Minibinder replacements against archaeal prefoldin subunit alpha

The binder covered a surface of archaeal prefoldin subunit alpha formed by helical stretches near the two ends of the target chain, where nonpolar side chains lay among charged and polar ones. Two helices of the 83-residue minibinder faced this surface. All structures and binding outcomes described here were computed rather than measured.

Target sequence: MEKNKQMLQEKYLEFQTQEQKIKQLQASLQNIDSQILELKSMQDAITDLQKVKDGSEVLMPVTPGMFVKGTITDSKKILVNVGSNVVVDKTIKETLGLLDKQSREVESIRQQFIGEMQKVTDRMQALEMELQSLVSGEE

Starting binder sequence: SKLKIDPSKFSDDPEDLRKLLRALGRELREIFGPEEAREILVDFAAAVIDLKEEADEEGSEGFGEKLAQALRDVLQEFERRNQ

Predicted complex (target, then binder):
Amino acid sequence: MEKNKQMLQEKYLEFQTQEQKIKQLQASLQNIDSQILELKSMQDAITDLQKVKDGSEVLMPVTPGMFVKGTITDSKKILVNVGSNVVVDKTIKETLGLLDKQSREVESIRQQFIGEMQKVTDRMQALEMELQSLVSGEE
Amino acid sequence: SKLKIDPSKFSDDPEDLRKLLRALGRELREIFGPEEAREILVDFAAAVIDLKEEADEEGSEGFGEKLAQALRDVLQEFERRNQ
């Protein structure tokens, strides 16, 4: 009696732990998916920059929905913040290479989280089967 | 929002109880969602363990009816706690 109820309580606590893990992983995947979308938007913007020549008129945002006109003075170089407030010149091709590398890194992390979610899902299925065994009186 | 499974048709046979819990778990997840279904299922499992022990000591007469009552009691308590 007491041992079976203790075992049931232990399964219940593990269920709760796995459910908390799945929620944390789902939130992390949402953040990762947002990063992937942001990187794709950056790649598209840099790709479109290849169509722009020096002197091209552009709209520069000031605040949401409001713009000023500007002109591109150098359409072949992009100033890139590479961390710790260090800004370097890069070509459009180099910038696209950097974004592609970053996209592959984020996708690798995404695959790791998907793998962890599968492990959690598998454990939760196993816990349900263990619950069935406990109730039935079989091992 | 009504369960299709009828616990009163199940016996204290281990395979019947496994089948009951499996089917109940599936239906509860459809009606309430996964976390609520788990809470209800664990509470029901605790009640079934008590009913099995009672059946071992006093006999299994009316076991299916006791299963059905246990599920109703668990659902009523769940709804009370969450409303």

All replacements were made in the binder, and the starting design served as the first running best.

Trial 1. Glu15Ala + Arg29Leu + Val42Ile was predicted to bind much worse than the starting design. Binder Arg29 had formed a salt bridge with target Glu128, which leucine cannot do, and binder Val42 had rested against target Leu8 and Tyr12. The variant could not be placed reliably, leaving the cause unresolved.

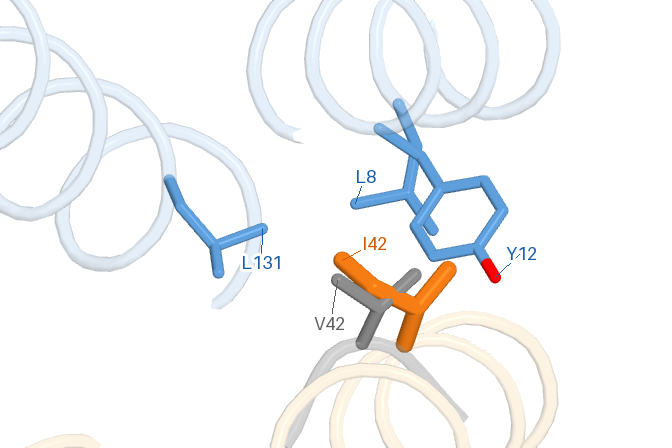
Val42Ile beside target Leu8, Tyr12 and Leu131, with the old side chain in gray, the new one in orange and target residues in blue. These views use one predicted model apiece and draw its polar contacts as dashes; the discussion ignores those that don't recur across predictions.

Trial 2. With Arg29Lys + Glu35Asp + Arg38Leu, predicted binding was far weaker. The original residues had formed salt bridges with target Glu128, Lys23 and Glu19, respectively. Shorter side chains and a lost charge may have disrupted these pairings, but no dependable model of the complex emerged.

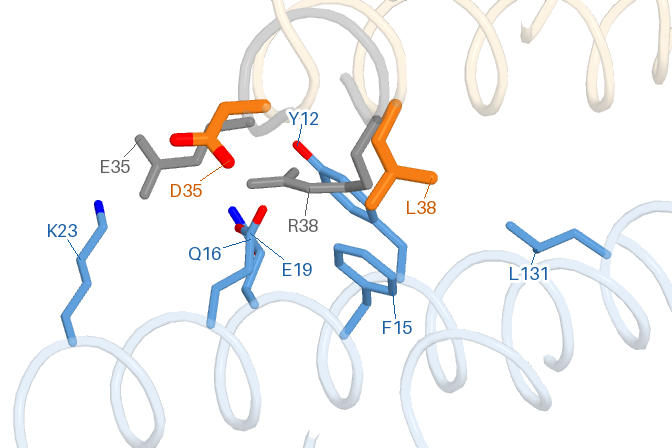
Arg38Leu + Glu35Asp near target Phe15, Glu19 and Lys23.

Trial 3. Leu21Met + Glu35Val + Arg38Phe made the modelled interaction much stronger and became the running best. Binder Arg38 had contacted target Phe15 and Glu19, whereas phenylalanine reached both target helices, at Lys11, Tyr12, Phe15, Leu127, Glu128 and Leu131. Binder Val35 removed a negative charge beside target Glu19, and binder Met21 kept the contact with target Val135. Ring burial and reduced repulsion plausibly outweighed the lost salt bridges, although no replacement was tested alone.

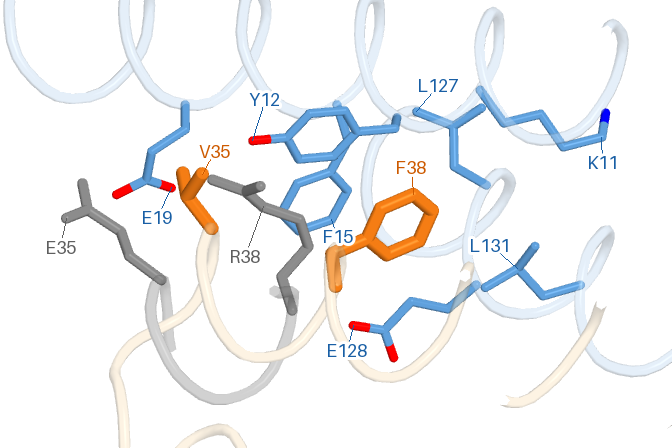
Arg38Phe + Glu35Val among target Tyr12, Phe15, Glu19, Leu127 and Leu131.

Trial 4. Met21Gly + Phe38Lys + Lys52Ser was predicted to destabilize the complex greatly, and gave no trustworthy bound structure. The binder lost the ring between the target helices, its methionine against target Val135, and the lysine that had hydrogen-bonded to the target backbone at Val135 and Ser136. Any of these losses could have mattered.

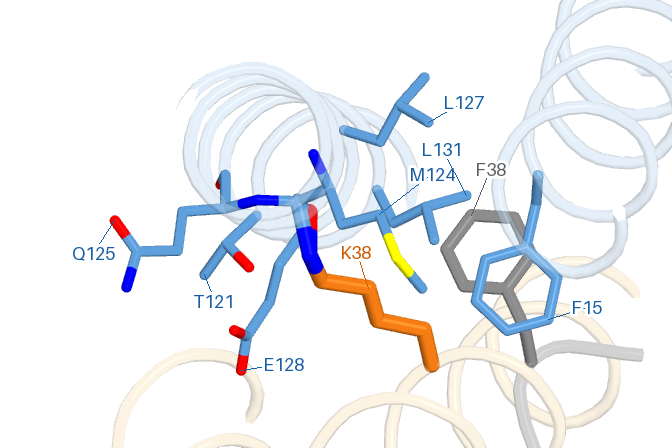
Phe38Lys with target Phe15, Met124, Leu127, Glu128 and Leu131.

Trial 5. Arg22Phe + Arg29Gln + Ala46Leu left predicted binding about the same and was not kept. Binder Gln29 held target Glu128 by a hydrogen bond in place of the salt bridge, while binder Leu46 added packing against target Asn4, Lys5 and Leu8. Binder position 22 still only grazed target Gln132. Gains and losses may have cancelled.

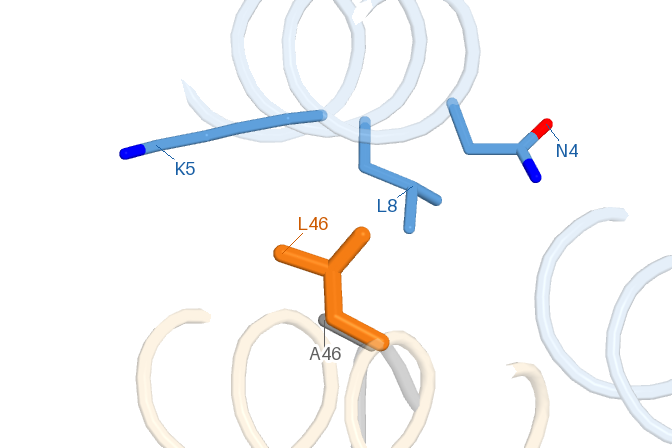
Ala46Leu next to target Asn4, Lys5 and Leu8.

Trial 6. Gly33Pro + Phe38Tyr + Ala46Glu was predicted to bind better and was carried forward as the running best. Binder Tyr38 preserved the ring contacts and added a hydrogen bond to the backbone of target Leu127. Where alanine had only brushed target Leu8, binder Glu46 lay against it and formed a salt bridge with target Lys5. Either new bond may have helped, as might stiffening of the binder loop by Pro33, which had no lasting target contact.

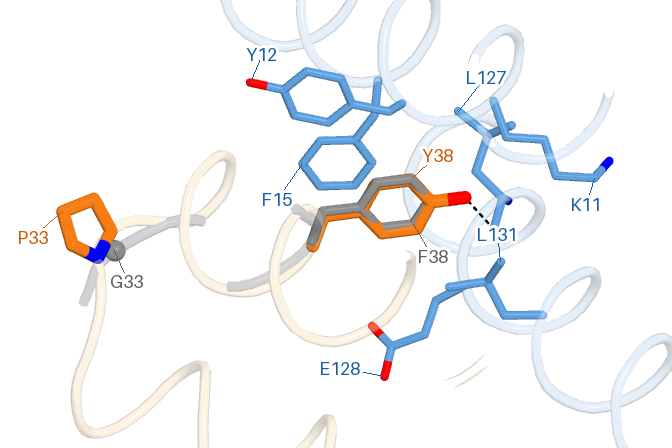
Phe38Tyr + Gly33Pro, shown with target Tyr12, Phe15, Leu127 and Leu131.

Trial 7. Predicted binding was weaker with Leu17Phe + Met21Glu + Glu53Gln. Binder Phe17 and Gln53 maintained contact with target Val135 and Met1, respectively. Binder Glu21 put a carboxylate against nonpolar target Leu131 and Val135, so the cost of partly burying a charge is one possible explanation.

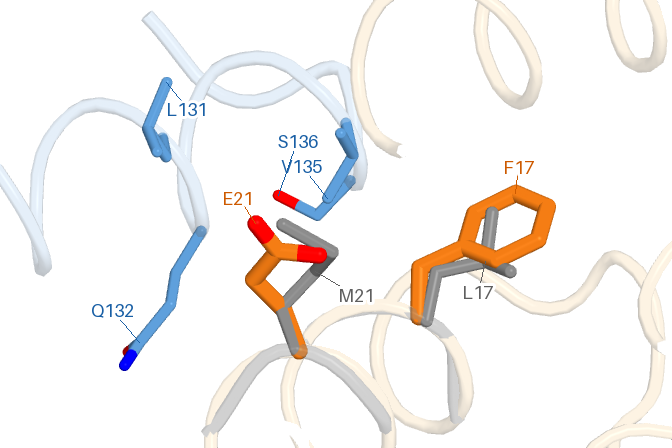
Met21Glu + Leu17Phe beside target Leu131, Gln132, Val135 and Ser136.

Trial 8. The modelled interaction got much weaker with Tyr38His + Val48Glu + Asp50Glu. Binder His38 still touched target Tyr12, Phe15 and Leu127, but lost the rest of tyrosine's contacts, including the backbone hydrogen bond. The smaller, more polar ring probably filled the site less well, and binder Glu48 also set a charge against target Val135.

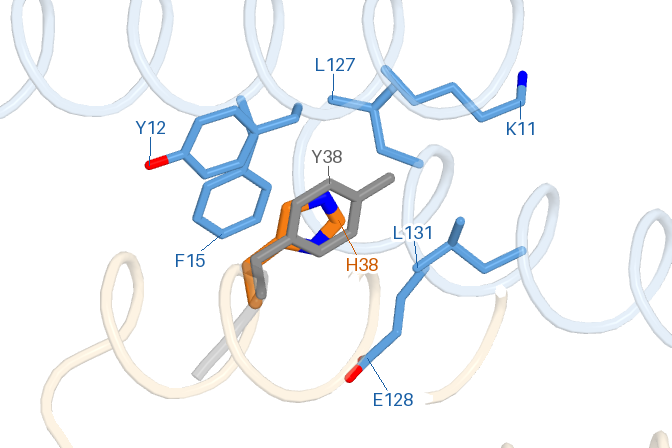
Tyr38His among target Lys11, Tyr12, Phe15, Leu127 and Leu131.

Trial 9. Arg29Lys + Val35Asp + Tyr38Ala was predicted to bind far worse, with no reliable placement on the target. Alanine removed the ring spanning the target helices, and aspartate returned a negative charge to a position that had faced target Glu19. Both were plausible causes.

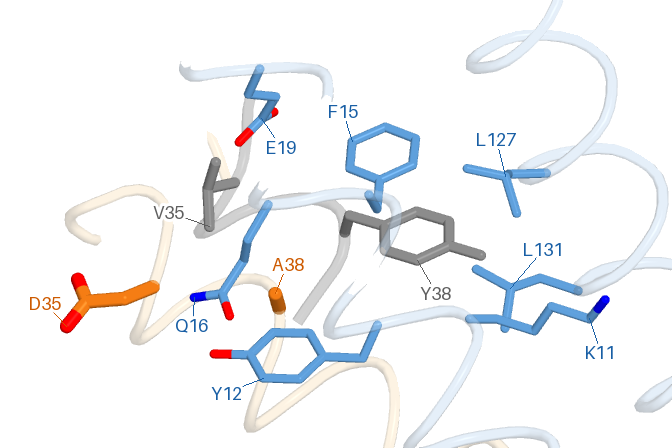
Tyr38Ala + Val35Asp with target Tyr12, Phe15, Glu19 and Leu127.

Trial 10. Glu39Phe + Leu41Val + Val42Tyr greatly weakened predicted binding. The new rings touched more of the target, with binder Phe39 extending to target Phe15, Gln16 and Glu19, and binder Tyr42 to target Tyr12. Binder Val41, however, scarcely reached target Glu128 and Leu131, where leucine had packed. That loss, or crowding by the rings, may have outweighed the additions.

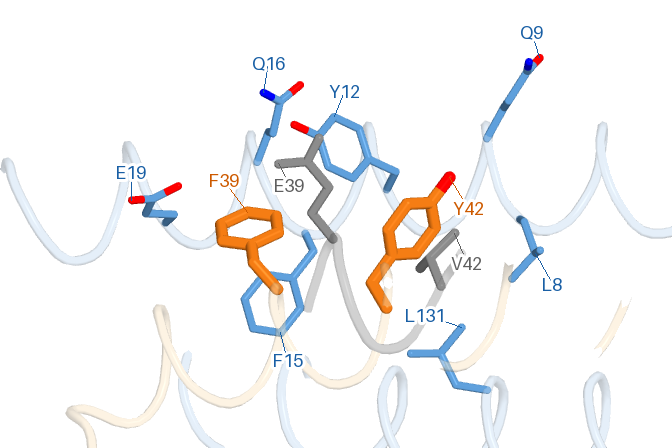
Val42Tyr + Glu39Phe near target Leu8, Tyr12, Phe15 and Leu131.

Trial 11. For Pro14Arg + Leu17Phe + Ala45Asn, predicted binding was much weaker. Binder Pro14 and Leu17 had rested on target Ser136 and Val135, respectively, and binder Ala45 had skimmed target Leu8, Leu131 and Val135. Polar asparagine may have suited that nonpolar patch poorly, but the variant's position was too uncertain to tell.

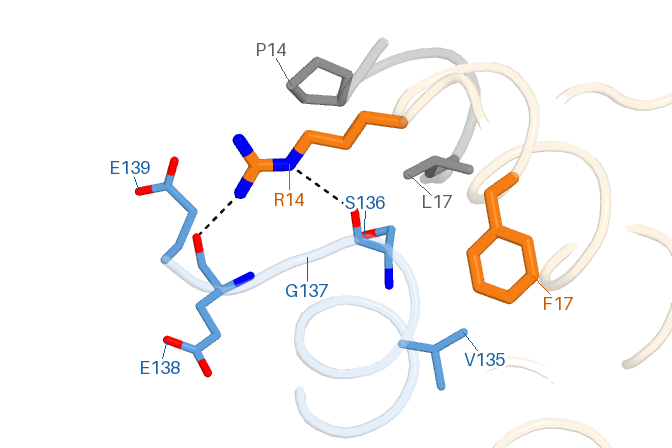
Pro14Arg + Leu17Phe beside target Val135, Ser136 and Glu138.

Trial 12. Ala45Gly + Glu46Pro + Glu53Phe was predicted to destabilize the complex severely, and no credible bound arrangement was found. Proline removed the salt-bridge partner of target Lys5. Adjacent glycine and proline also tend to break helices, so the binder's second helix may have been disturbed.

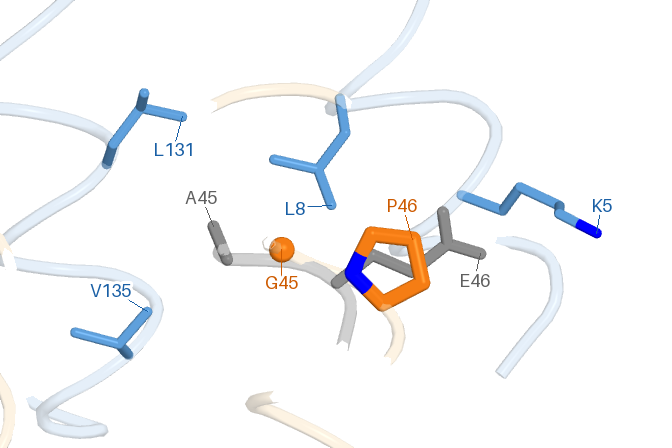
Glu46Pro + Ala45Gly laid onto the earlier design's pose, with target Lys5, Leu8, Leu131 and Val135.

Trial 13. The modelled interaction was essentially unchanged by Arg22Tyr + Gly25Ile + Val48Ala, so the running best stood. Binder Ile25 gained packing against target Glu128, while binder Tyr22 largely lost contact with target Gln132, perhaps an even trade. Binder Ala48 still reached target Val135.

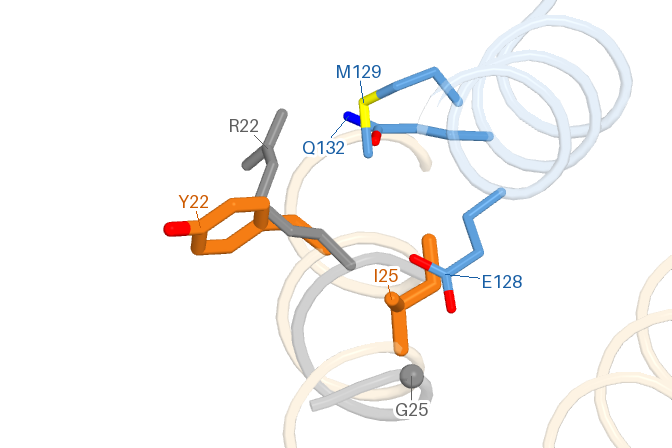
Gly25Ile + Arg22Tyr next to target Glu128, Met129 and Gln132.

Trial 14. Leu17Ile + Arg22Tyr + Pro34Ile was predicted to bind worse. Binder Ile34 stayed on target Phe15 but exchanged target Glu19 for Met124, and neighbouring binder Val35 lost target Tyr12 and Gln16. Proline may have helped position the start of the second helix, though contact with target Gln132 also faded at binder position 22.

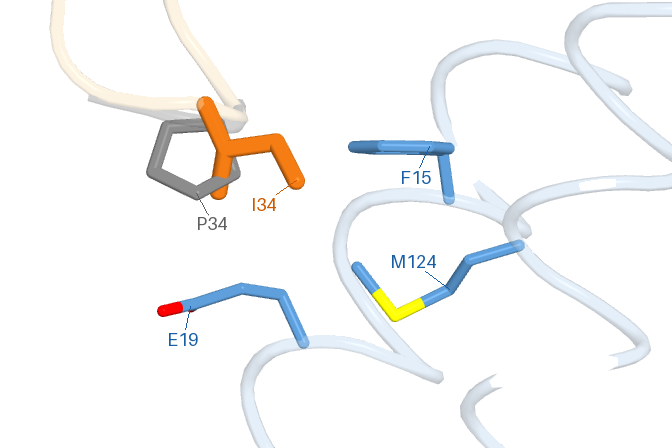
Pro34Ile with target Phe15, Glu19 and Met124.

Trial 15. Val35Asp + Ala45Tyr + Glu46Asp weakened the modelled interaction. Binder Asp35 gave up valine's packing against target Tyr12, Phe15 and Gln16 and sat near the like charge of target Glu19, which probably carried a cost. Binder Asp46 retained the salt bridge with target Lys5. Binder Tyr45 packed against target Leu8, Leu131, Leu134 and Val135, but binder Ile49 lost its hold on target Leu134 and Val135.

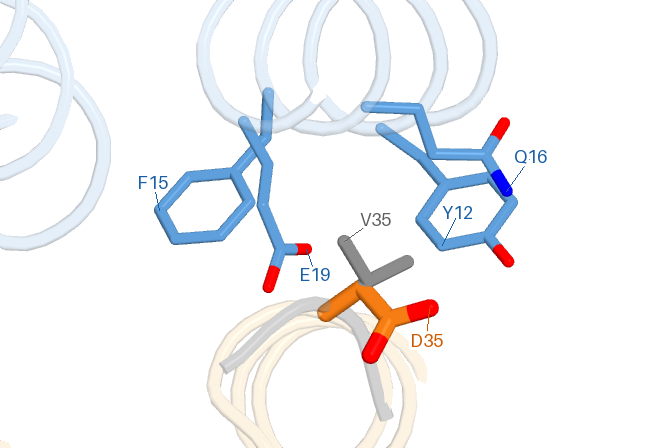
Val35Asp beside target Tyr12, Phe15, Gln16 and Glu19.

Trial 16. Predicted binding became far weaker with Arg29Ala + Glu39Pro + Ile49Pro, and the binder's placement was uncertain. The original side chains had paired with target Glu128 and covered target Tyr12, Leu134 and Val135. Proline lacks the backbone hydrogen that a helix uses for bonding, so the binder's second helix may also have been distorted.

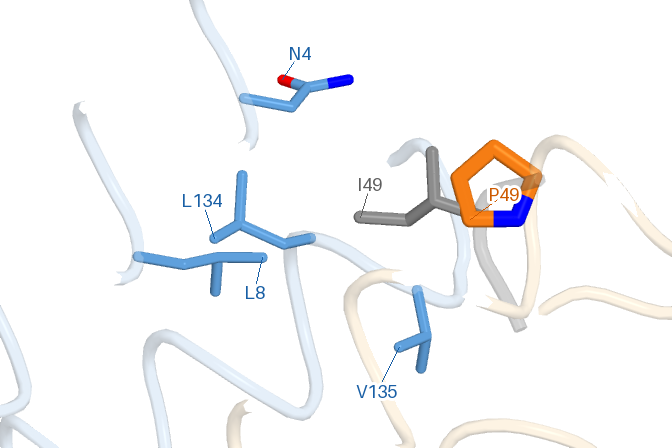
Ile49Pro laid onto the earlier design's pose, with target Asn4, Leu8, Leu134 and Val135.

Trial 17. Arg29Lys + Tyr38Leu + Glu46Ala was predicted to bind much worse. Binder Lys29 preserved the salt bridge with target Glu128, but binder Leu38 touched only target Phe15, and binder Ala46 lost the pairing with target Lys5. These losses were the likelier causes; leucine, although nonpolar, did not span the target helices.

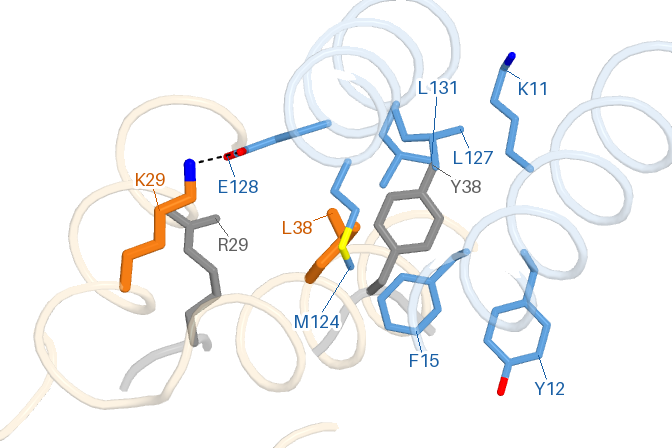
Tyr38Leu + Arg29Lys among target Tyr12, Phe15, Leu127 and Glu128.

Trial 18. Arg18Lys + Arg22Gln + Ala45Gly made little difference to predicted binding and was not kept. Binder Lys18 lost arginine's hydrogen bonds to target Ser133 and Ser136 but retained the salt bridge with target Glu138. Binder Gln22 added a hydrogen bond to target Gln132, possibly compensating, and binder position 45 remained only lightly in contact.

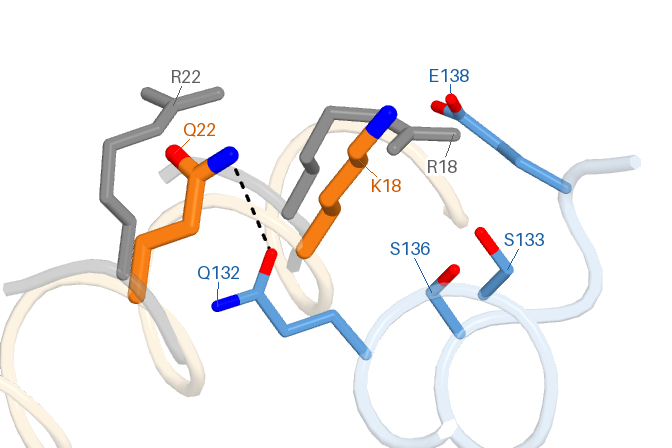
Arg18Lys + Arg22Gln near target Gln132, Ser133, Ser136 and Glu138.

The best design overall came from trial 6. It differed from the starting design by Leu21Met + Gly33Pro + Glu35Val + Arg38Tyr + Ala46Glu and was predicted to bind far better, with a confidently modelled interface.

Final binder sequence: SKLKIDPSKFSDDPEDLRKLMRALGRELREIFPPVEAYEILVDFAEAVIDLKEEADEEGSEGFGEKLAQALRDVLQEFERRNQ

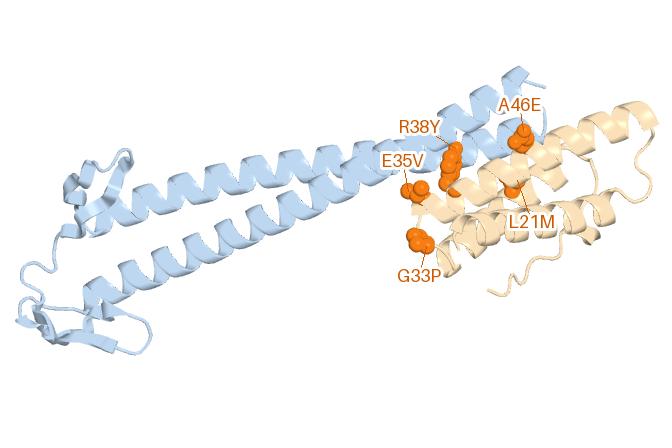
The whole final complex, with the target in pale blue, the binder in pale orange and side chains that differ from the start as orange spheres.

The predictions favored a large aromatic ring at binder position 38, bridging target Tyr12 and Phe15 to target Leu127 and Leu131, with tyrosine adding a backbone hydrogen bond. They also favored uncharged binder Val35 beside target Glu19, and binder Glu46 opposite target Lys5. Nonpolar binder Leu17, Met21, Leu41, Val42 and Ile49 covered the patch formed by target Leu8, Leu131, Leu134 and Val135. The binder's polar contacts at positions 18, 22 and 29 appeared more adaptable. Because replacements always came in groups, these preferences remain inferences.

The predictions disfavored designs with smaller or non-aromatic side chains in place of the ring at binder position 38, acidic ones at 21, 35 or 48, prolines inside the second helix, or rings at 39 and 42 alongside a shortened side chain at 41.